Side-chain changes in a minibinder against a DinB family protein

A histidine, flanked along its helix by a methionine and a leucine, marked the binding site on a DinB family protein from unclassified Chloroflexota. The design facing it was a 64-residue minibinder. Every structure and binding effect described here was predicted by computation, and none was measured.

Target sequence: MVARAGHRLRGAPTAGATMTKAGSTEADDLEQLLRGLQEAHESLVEALKGADQERFAEQDGGDSGKAIIERTSDDVNFYYGRLAARAISLPQPPCVQRADFSSLREAVAALQVAHRRFTNLLHDLTPKDLARQAADPELGSYTMRQILEMATSHYALRAQQLAEVQRGTAPAGS

Starting binder: MRRRRRTATAPQFLAVLVALPPGEHYVLNASEATVRRWLRRFVGDDLRYEVEVDEDGRVILRRR

This is the structural model for those sequences.
């Protein structure tokens, strides 16, 4: 009696491309994308605020919570920020210091600052901008829509990774 | 069923990473090289994801 594995991902979205309502599609899409991005960011911040400060830098067979959030901050500042600016022909964002957090509190603040820098690039974004593209030298071209979707999913992934690390390094875990 | 398999994209890959539970796997319609580049870019080298190719040549993302 084996085999219930693999059930969880088969239901990947099959949303019909033709189901877009007339008259409200592009503006609604942009607003939903920005809202989803903000919600995913806020979820990660809340997870981080709840993390165990004394174990923030501890590793247990993988990245520490510290490393996960430092990478998240750098990805927002240097990967998504650069892709987004290129897609809409803005100047590249200023170089900021690579993340190297001394504490959980510093990590929370820096992640919020990184997100604010990113969303500031999007301030004047219009629905038509969602189709504009930027190239990643290694991975190919992405639309602005895809950049926002990727950043949103990436925040969600980091929240899951943080939660897993916090459970996996707990002394009483199970 | 006879629809052309859609080539996976980076947004879909990230969505799969978010949804894939420990101990599970997912078959991706992308080359092994592409999936390994995505893992390096989005996850890093030290996370609990593995890439393998099955006996039919399909690329599998596995979560430990």
């Amino acid at each position: 009696m084996v085999a219930r594995a693999g059930h969880r991902l088969r239901g990947a979205p099959t949303a019909g491309a033709t189901m877009t309502k007339a008259g409200s599609t592009e503006a609604d899409d942009l607003e939903q994308l920005l809202r989803g991005l903000q919600e995913a960011h806020e979820s990660l911040v809340e997870a981080l605020k709840g993390a165990d400060q004394e174990r923030f830098a501890e590793q247990d067979g993988g990245d520490s919570g510290k490393a996960i959030i430092e990478r998240t901050s750098d990805d927002v500042n240097f990967y998504y920020g650069r892709l987004a600016a290129r897609a809409i022909s803005l100047p590249q964002p200023p170089c900021v210091q690579r993340a190297d957090f001394s504490s959980l509190r510093e990590a929370v603040a820096a992640l919020q600052v990184a997100h604010r820098r990113f969303t500031n690039l999007l301030h004047d974004l219009t629905p038509k901008d969602l189709a504009r593209q930027a190239a990643d030298p290694e991975l190919g071209s992405y639309t602005m829509r895809q950049i926002l979707e990727m950043a949103t999913s990436h925040y969600a992934l980091r929240a899951q990774q943080l939660a897993e690390v916090q459970r996996g390094t707990a002394p009483a875990g199970s | 069923m006879r629809r052309r398999r859609r080539t996976a994209t980076a947004p879909q890959f990230l969505a799969v990473l978010v949804a894939l539970p420990p101990g599970e796997h997912y078959v991706l319609n992308a080359s092994e090289a592409t999936v390994r580049r995505w893992l390096r870019r989005f996850v890093g080298d030290d996370l609990r994801y593995e890439v393998e190719v099955d006996e039919d040549g399909r690329v599998i993302l596995r979560r430990r």

The binder's first helix laid Ala10, Pro11, Leu14, Leu17 and Val18 across the target surface around Met150, His154 and Leu157. From its second helix, Phe42 reached the same histidine and Arg41 paired with target Asp75. Each mutant was built from, and compared with, the best design so far, called the reference.

Changing Leu14 to Gln and Asp46 to Ser was expected to hurt greatly. Leucine had rested on target Met150 and His154, whereas glutamine left the histidine and hydrogen-bonded to target Tyr80 and the Met150 backbone. The binder shifted, and its Phe42 also lost His154. Loop residue 46 gave up only a faint touch, so the polar group at 14 seemed the likelier cause.

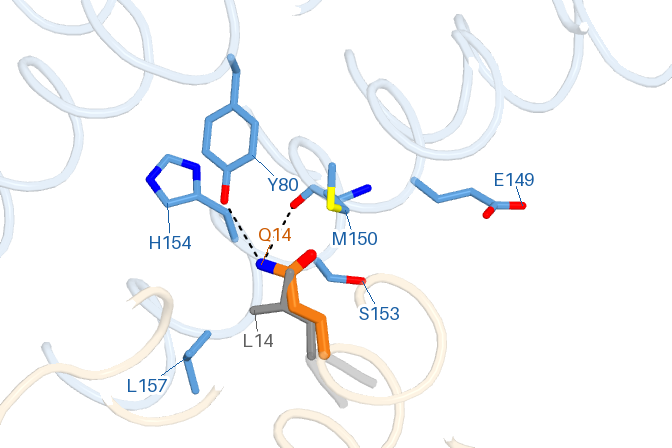
Binder Leu14 to Gln near target Tyr80, Met150 and His154, with the old side chain gray, the new one orange and target residues blue. Dashes in these pictures mark polar contacts in a single prediction; only those that persist from model to model count as bonds in the text.

Changing Ala15 to Lys and Asp45 to Pro was expected to help, and this mutant became the reference. Lys15, in the first helix, only grazed target Glu149 and Ser153, while Pro45 brushed target Gly62 and Arg71 where aspartate had made no lasting contact. Proline may have stiffened its loop, but such light contacts did not explain the gain.

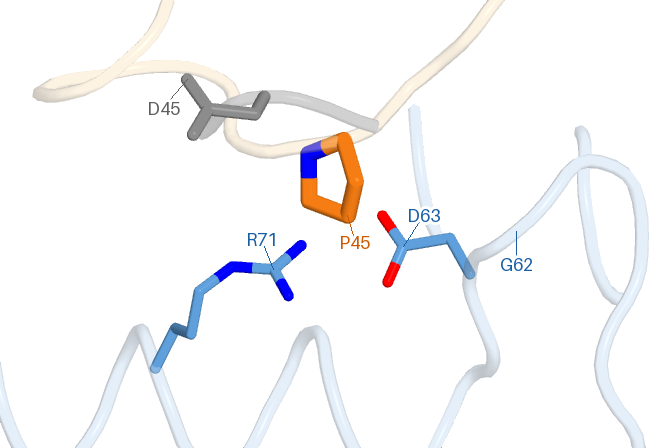
Binder Asp45 to Pro beside target Gly62, Asp63 and Arg71.

Together, Arg41 to Pro, Phe42 to Leu and Pro45 back to Asp were expected to hurt severely. The mutant could not be placed reliably on the target. The changes removed the charge that paired with target Asp75 and the ring that lay on Leu139, Met150 and His154, and proline may also have distorted the second helix.

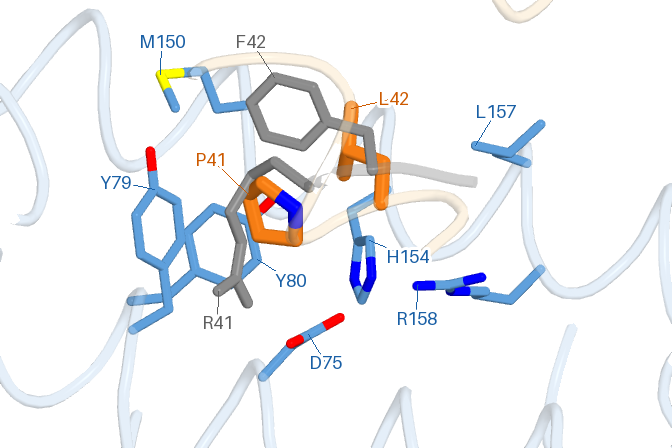
Binder Phe42 to Leu and Arg41 to Pro, with target Asp75, Tyr79, Met150 and His154.

On its own, Arg41 to Tyr was expected to hurt badly. Arginine had formed a salt bridge with target Asp75 and lain against Tyr79 and Leu139. Tyrosine kept Leu139 and hydrogen-bonded to target Glu138, apparently a poor trade for the charge pair.

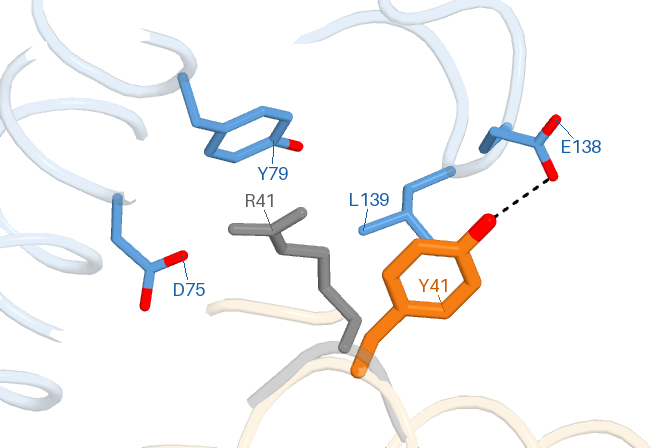
Binder Arg41 to Tyr among target Asp75, Tyr79, Glu138 and Leu139.

The Ala10 to Gly change was expected to hurt. Alanine had sat against target Tyr142, which glycine scarcely reached. Losing the methyl group probably cost a small nonpolar contact, and glycine may have loosened the first helix.

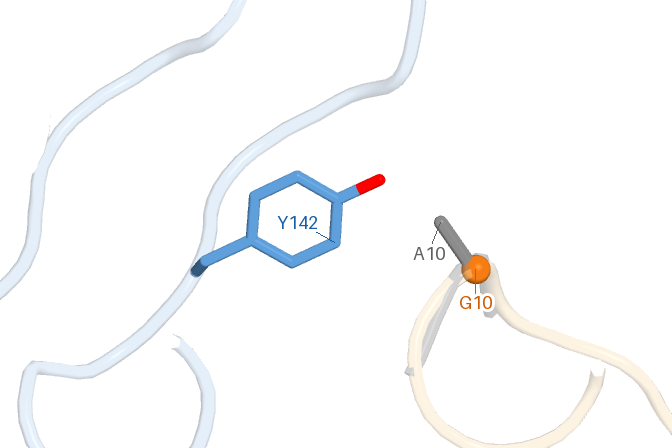
Binder Ala10 to Gly beside target Tyr142, with the old binder laid onto the new pose.

A mutant combining Leu17 to Phe, Arg41 to Asn and Phe42 to Trp was expected to hurt binding greatly. No dependable arrangement of the complex emerged. Larger rings may have crowded the surface around target Leu157 and His154, and asparagine could not form the salt bridge to Asp75, but these effects could not be separated.

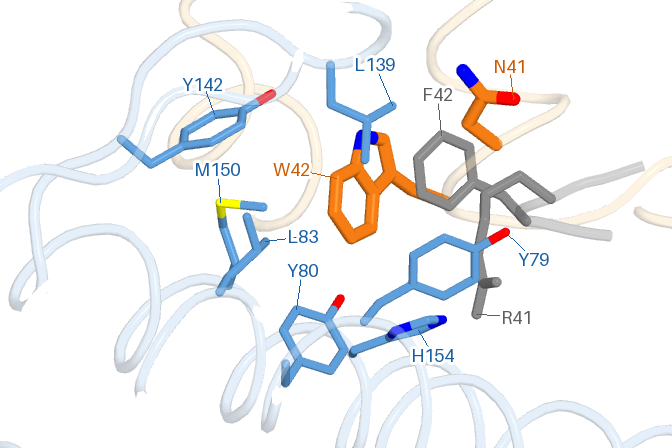
Binder Phe42 to Trp and Arg41 to Asn near target Tyr79, Leu139, Met150 and His154.

Changing Phe42 to Glu and Val43 to Tyr was expected to hurt severely. Both original residues had offered backbone hydrogen bonds to target Arg158 from the end of the second helix, but the mutant's position was uncertain. A carboxylate plausibly suited the largely nonpolar surroundings of the phenylalanine poorly, though the bulk of tyrosine may have contributed.

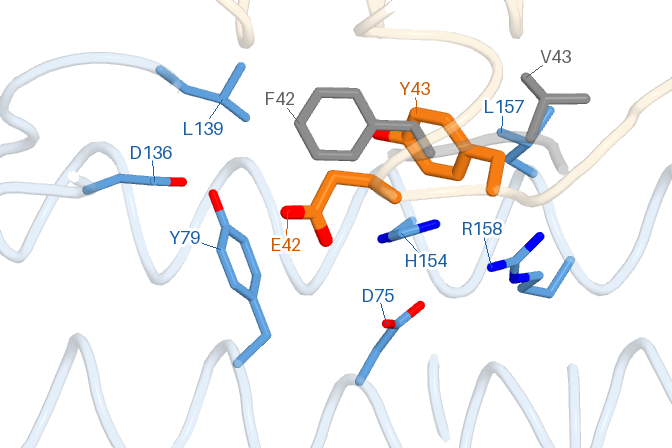
Binder Phe42 to Glu and Val43 to Tyr, laid onto the earlier pose, near target Leu139, His154 and Arg158.

Leu14 to Ile was expected to hurt. Isoleucine kept target Met150 but met Ser153 in place of His154, and binder Pro11 and Val18 lost their contacts with target Tyr142 and Ser153, respectively. As both side chains are nonpolar, shape probably mattered, with isoleucine branching closer to the backbone.

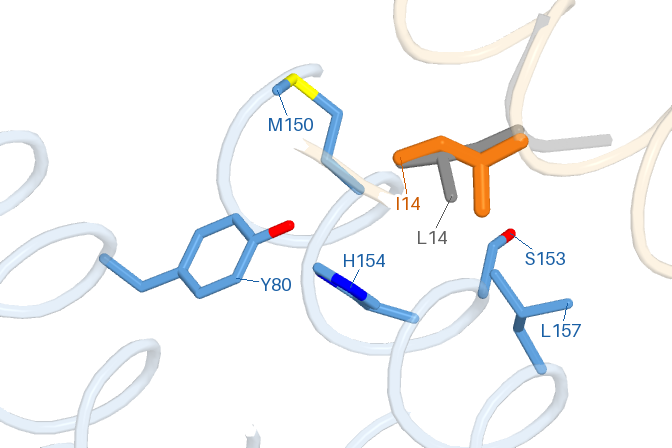
Binder Leu14 to Ile facing target Met150, Ser153 and His154.

The change of Ala10 to Lys was expected to hurt a great deal. Lysine still lay on target Tyr142, and binder Lys15 gained a salt bridge to target Glu149. However, binder Arg37, Trp38 and Arg41 all lost target Leu139, suggesting that the long, charged side chain disturbed the neighboring patch.

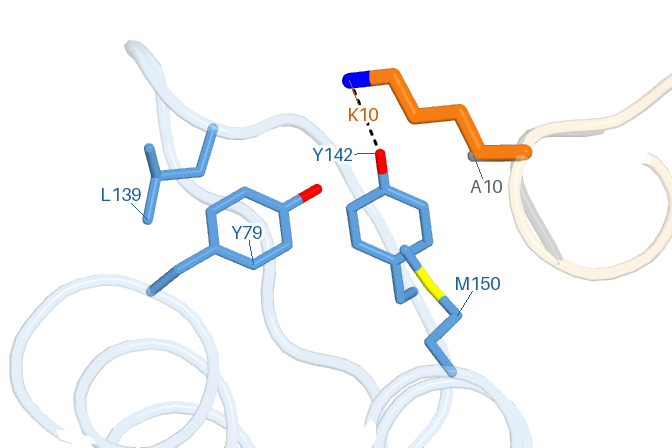
Binder Ala10 to Lys with target Tyr79, Leu139, Tyr142 and Met150.

Phe42 to Tyr, which adds a hydroxyl, was expected to hurt. The residue kept its packing and backbone hydrogen bonds, and it now touched and hydrogen-bonded to target Tyr79. The contacts did not account for the result, although burying a hydroxyl can cost more than its hydrogen bond returns.

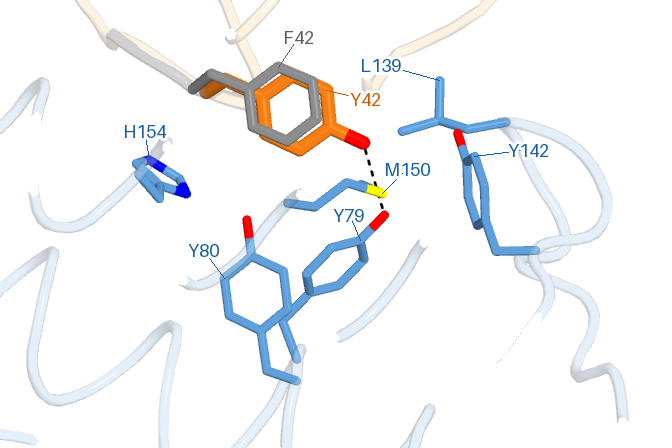
Binder Phe42 to Tyr among target Tyr79, Leu139, Met150 and His154.

Leu17 to Ala, which shortens the side chain, was expected to help and was carried forward. Alanine still reached target Leu157. In the binder's loop, Pro45 settled on target Gly62 and Leu47 gained a backbone-to-backbone hydrogen bond with target Gly61, so the smaller residue may have allowed a closer approach.

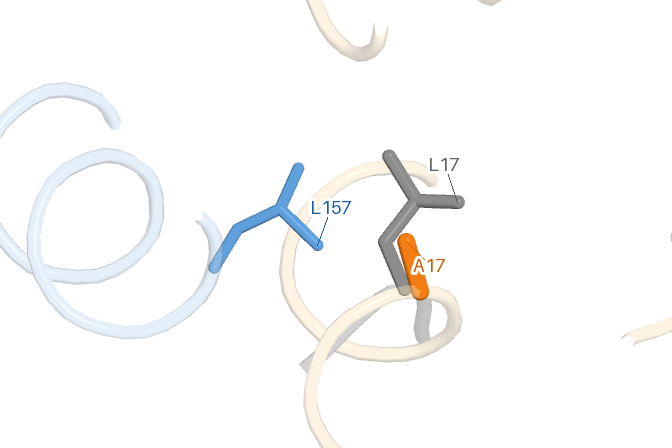
Binder Leu17 to Ala beside target Leu157, with the old binder laid onto the new pose.

Ala8 to Ser was expected to make little difference, and the reference stayed as it was. Neither residue engaged the target consistently from the loop before the first helix.

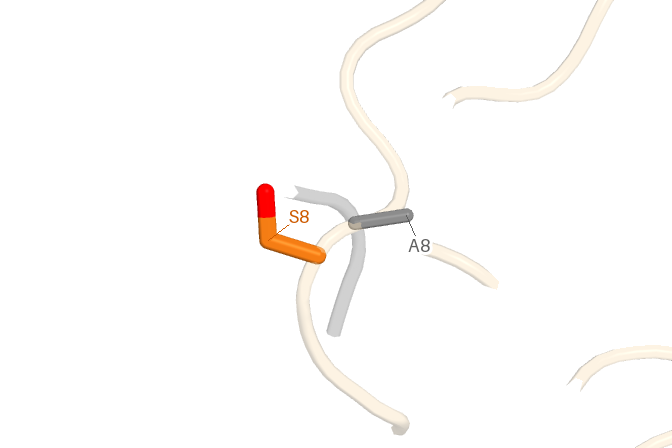
Binder Ala8 to Ser, with no target residue close enough to be drawn.

Together, Thr7 to Leu, Leu47 to Pro and Tyr49 to Arg were expected to help, and all three entered the reference. Tyr49, on the second strand, had simply leaned on target Leu157. Arginine kept that contact while adding a hydrogen bond to target Gln160 and a salt bridge to Glu164, as binder Arg48 lost its own bridge there. Pro47 stayed against target Gly61 without the backbone bond, binder Pro45 gained one with target Asp63, and position 7 remained out of steady contact. Arginine's long stem and charged tip seemed well matched to this mixed surface, but that change was not tested alone.

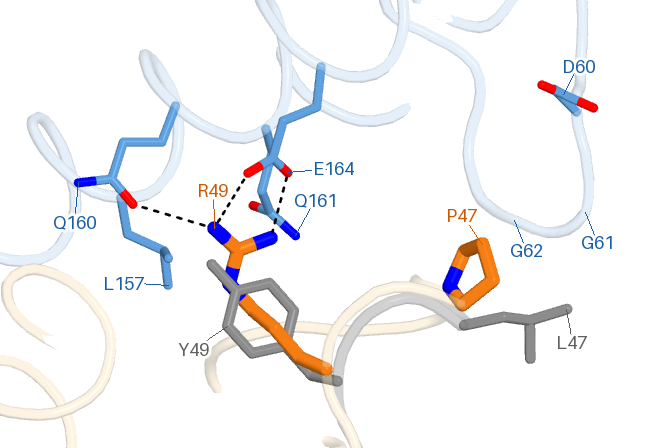
Binder Tyr49 to Arg and Leu47 to Pro near target Gly61, Leu157, Gln160 and Glu164.

Pairing Ala10 to Leu with Val43 to Trp was expected to hurt greatly. Leucine added a contact with target Met150 and tryptophan one with Leu157, but the backbone bond from position 43 to target Gln161 vanished. Binder Leu14 lost target His154, while binder Phe42 lost Met150 and its hydrogen bond to the histidine. The added bulk seemed to displace the central contacts.

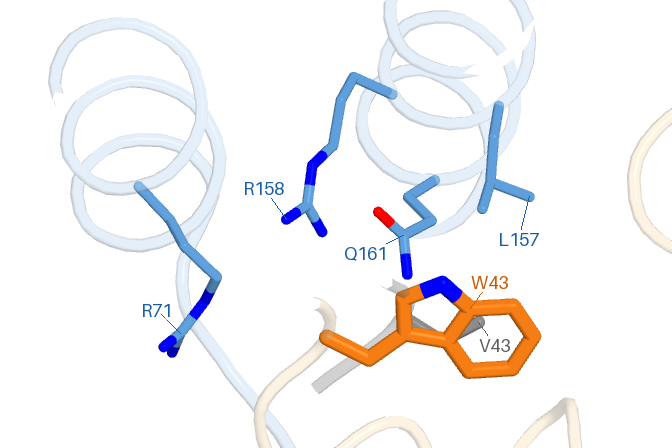
Binder Val43 to Trp with target Arg71, Leu157, Arg158 and Gln161.

Ala17 to Tyr with Pro47 to Ile was expected to hurt badly. The original residues had rested on target Leu157 and Gly61, respectively, and the mutant had no trustworthy placement. Crowding at 17 would fit the earlier alanine and phenylalanine mutants, though the loop change could also have been responsible.

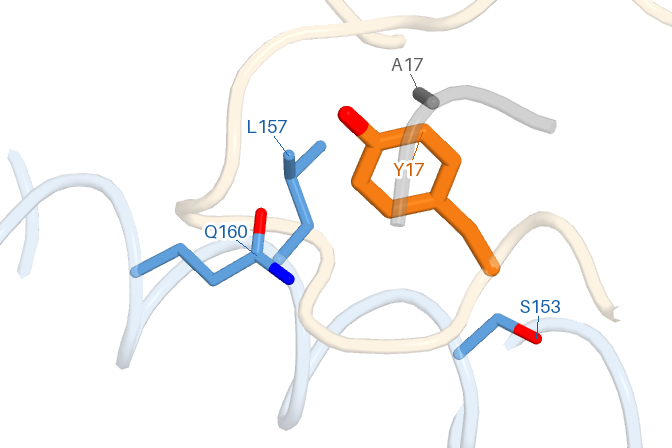
Binder Ala17 to Tyr, laid onto the earlier pose, near target Ser153, Leu157 and Gln160.

Changing Arg41 to Leu and Arg48 to Val was expected to hurt severely. Valine kept the loop's contact with target Glu164, but Leu41 lay on target Glu138 and Leu139 instead of Asp75 and Tyr79. Binder Pro45 also lost target Gly62 and its backbone bond to Asp63. The missing salt bridge was a likely contributor, as with tyrosine at 41.

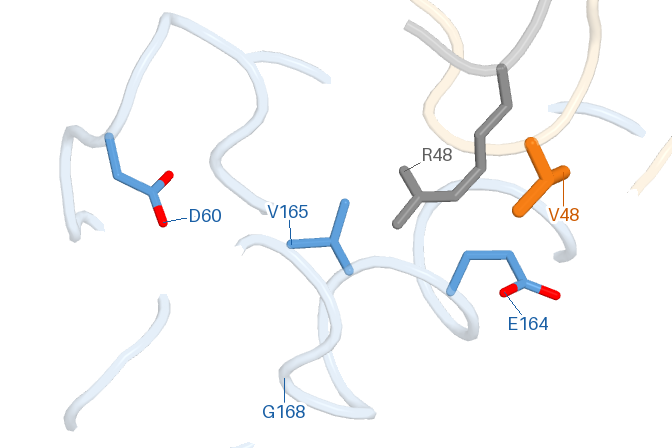
Binder Arg48 to Val beside target Asp60, Glu164, Val165 and Gly168.

The combination of Arg40 to Leu, Arg41 to Ala and Arg49 to Leu was expected to hurt. It removed the backbone hydrogen bond from position 40 in the second helix to target Arg71, along with the salt bridges from 41 and 49 to target Asp75 and Glu164. Neither leucine found a steady partner, and binder Leu14 and Phe42 both left target His154. No single change could be blamed.

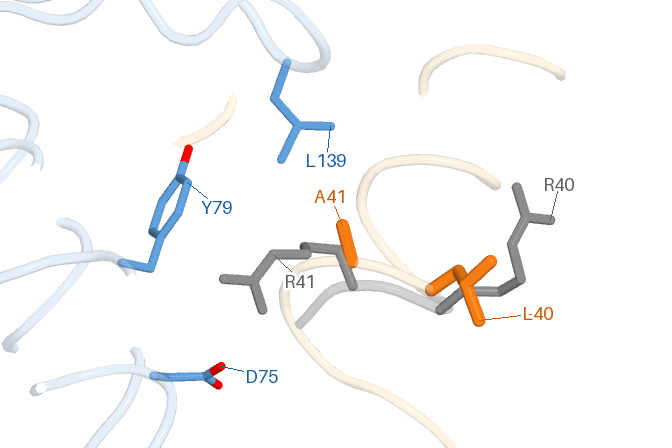
Binder Arg41 to Ala and Arg40 to Leu near target Asp75, Tyr79 and Leu139.

The best design overall carried Thr7 to Leu, Ala15 to Lys, Leu17 to Ala, Asp45 to Pro, Leu47 to Pro and Tyr49 to Arg. Together these changes were expected to help greatly relative to the start, and the interface was modelled with confidence.

Final binder: MRRRRRLATAPQFLKVAVALPPGEHYVLNASEATVRRWLRRFVGPDPRREVEVDEDGRVILRRR

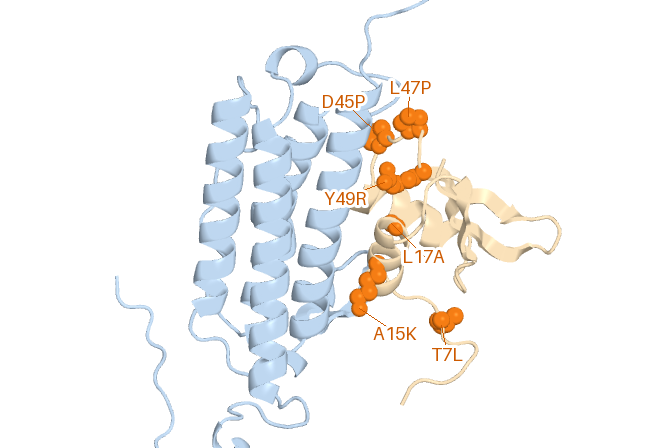
The whole final complex, with the target pale blue, the binder pale orange and the side chains that differ from the start as orange spheres.

For this target, the predictions favored a nonpolar center, with binder Leu14 and Phe42 on target Met150 and His154 and binder Pro11 and Val18 alongside. They preferred alanine at binder positions 10 and 17, opposite target Tyr142 and Leu157. Around that center they favored arginine at 41 for target Asp75. On the evidence of combined changes only, they also favored arginine at 49 for target Gln160 and Glu164, and prolines at 45 and 47 against the target loop from Gly61 to Asp63. The changes to avoid were glutamine or isoleucine at 14, glycine or long side chains at 10, any of the tested replacements of Arg41 or Phe42 and, less certainly, aromatic bulk at 17 or 43.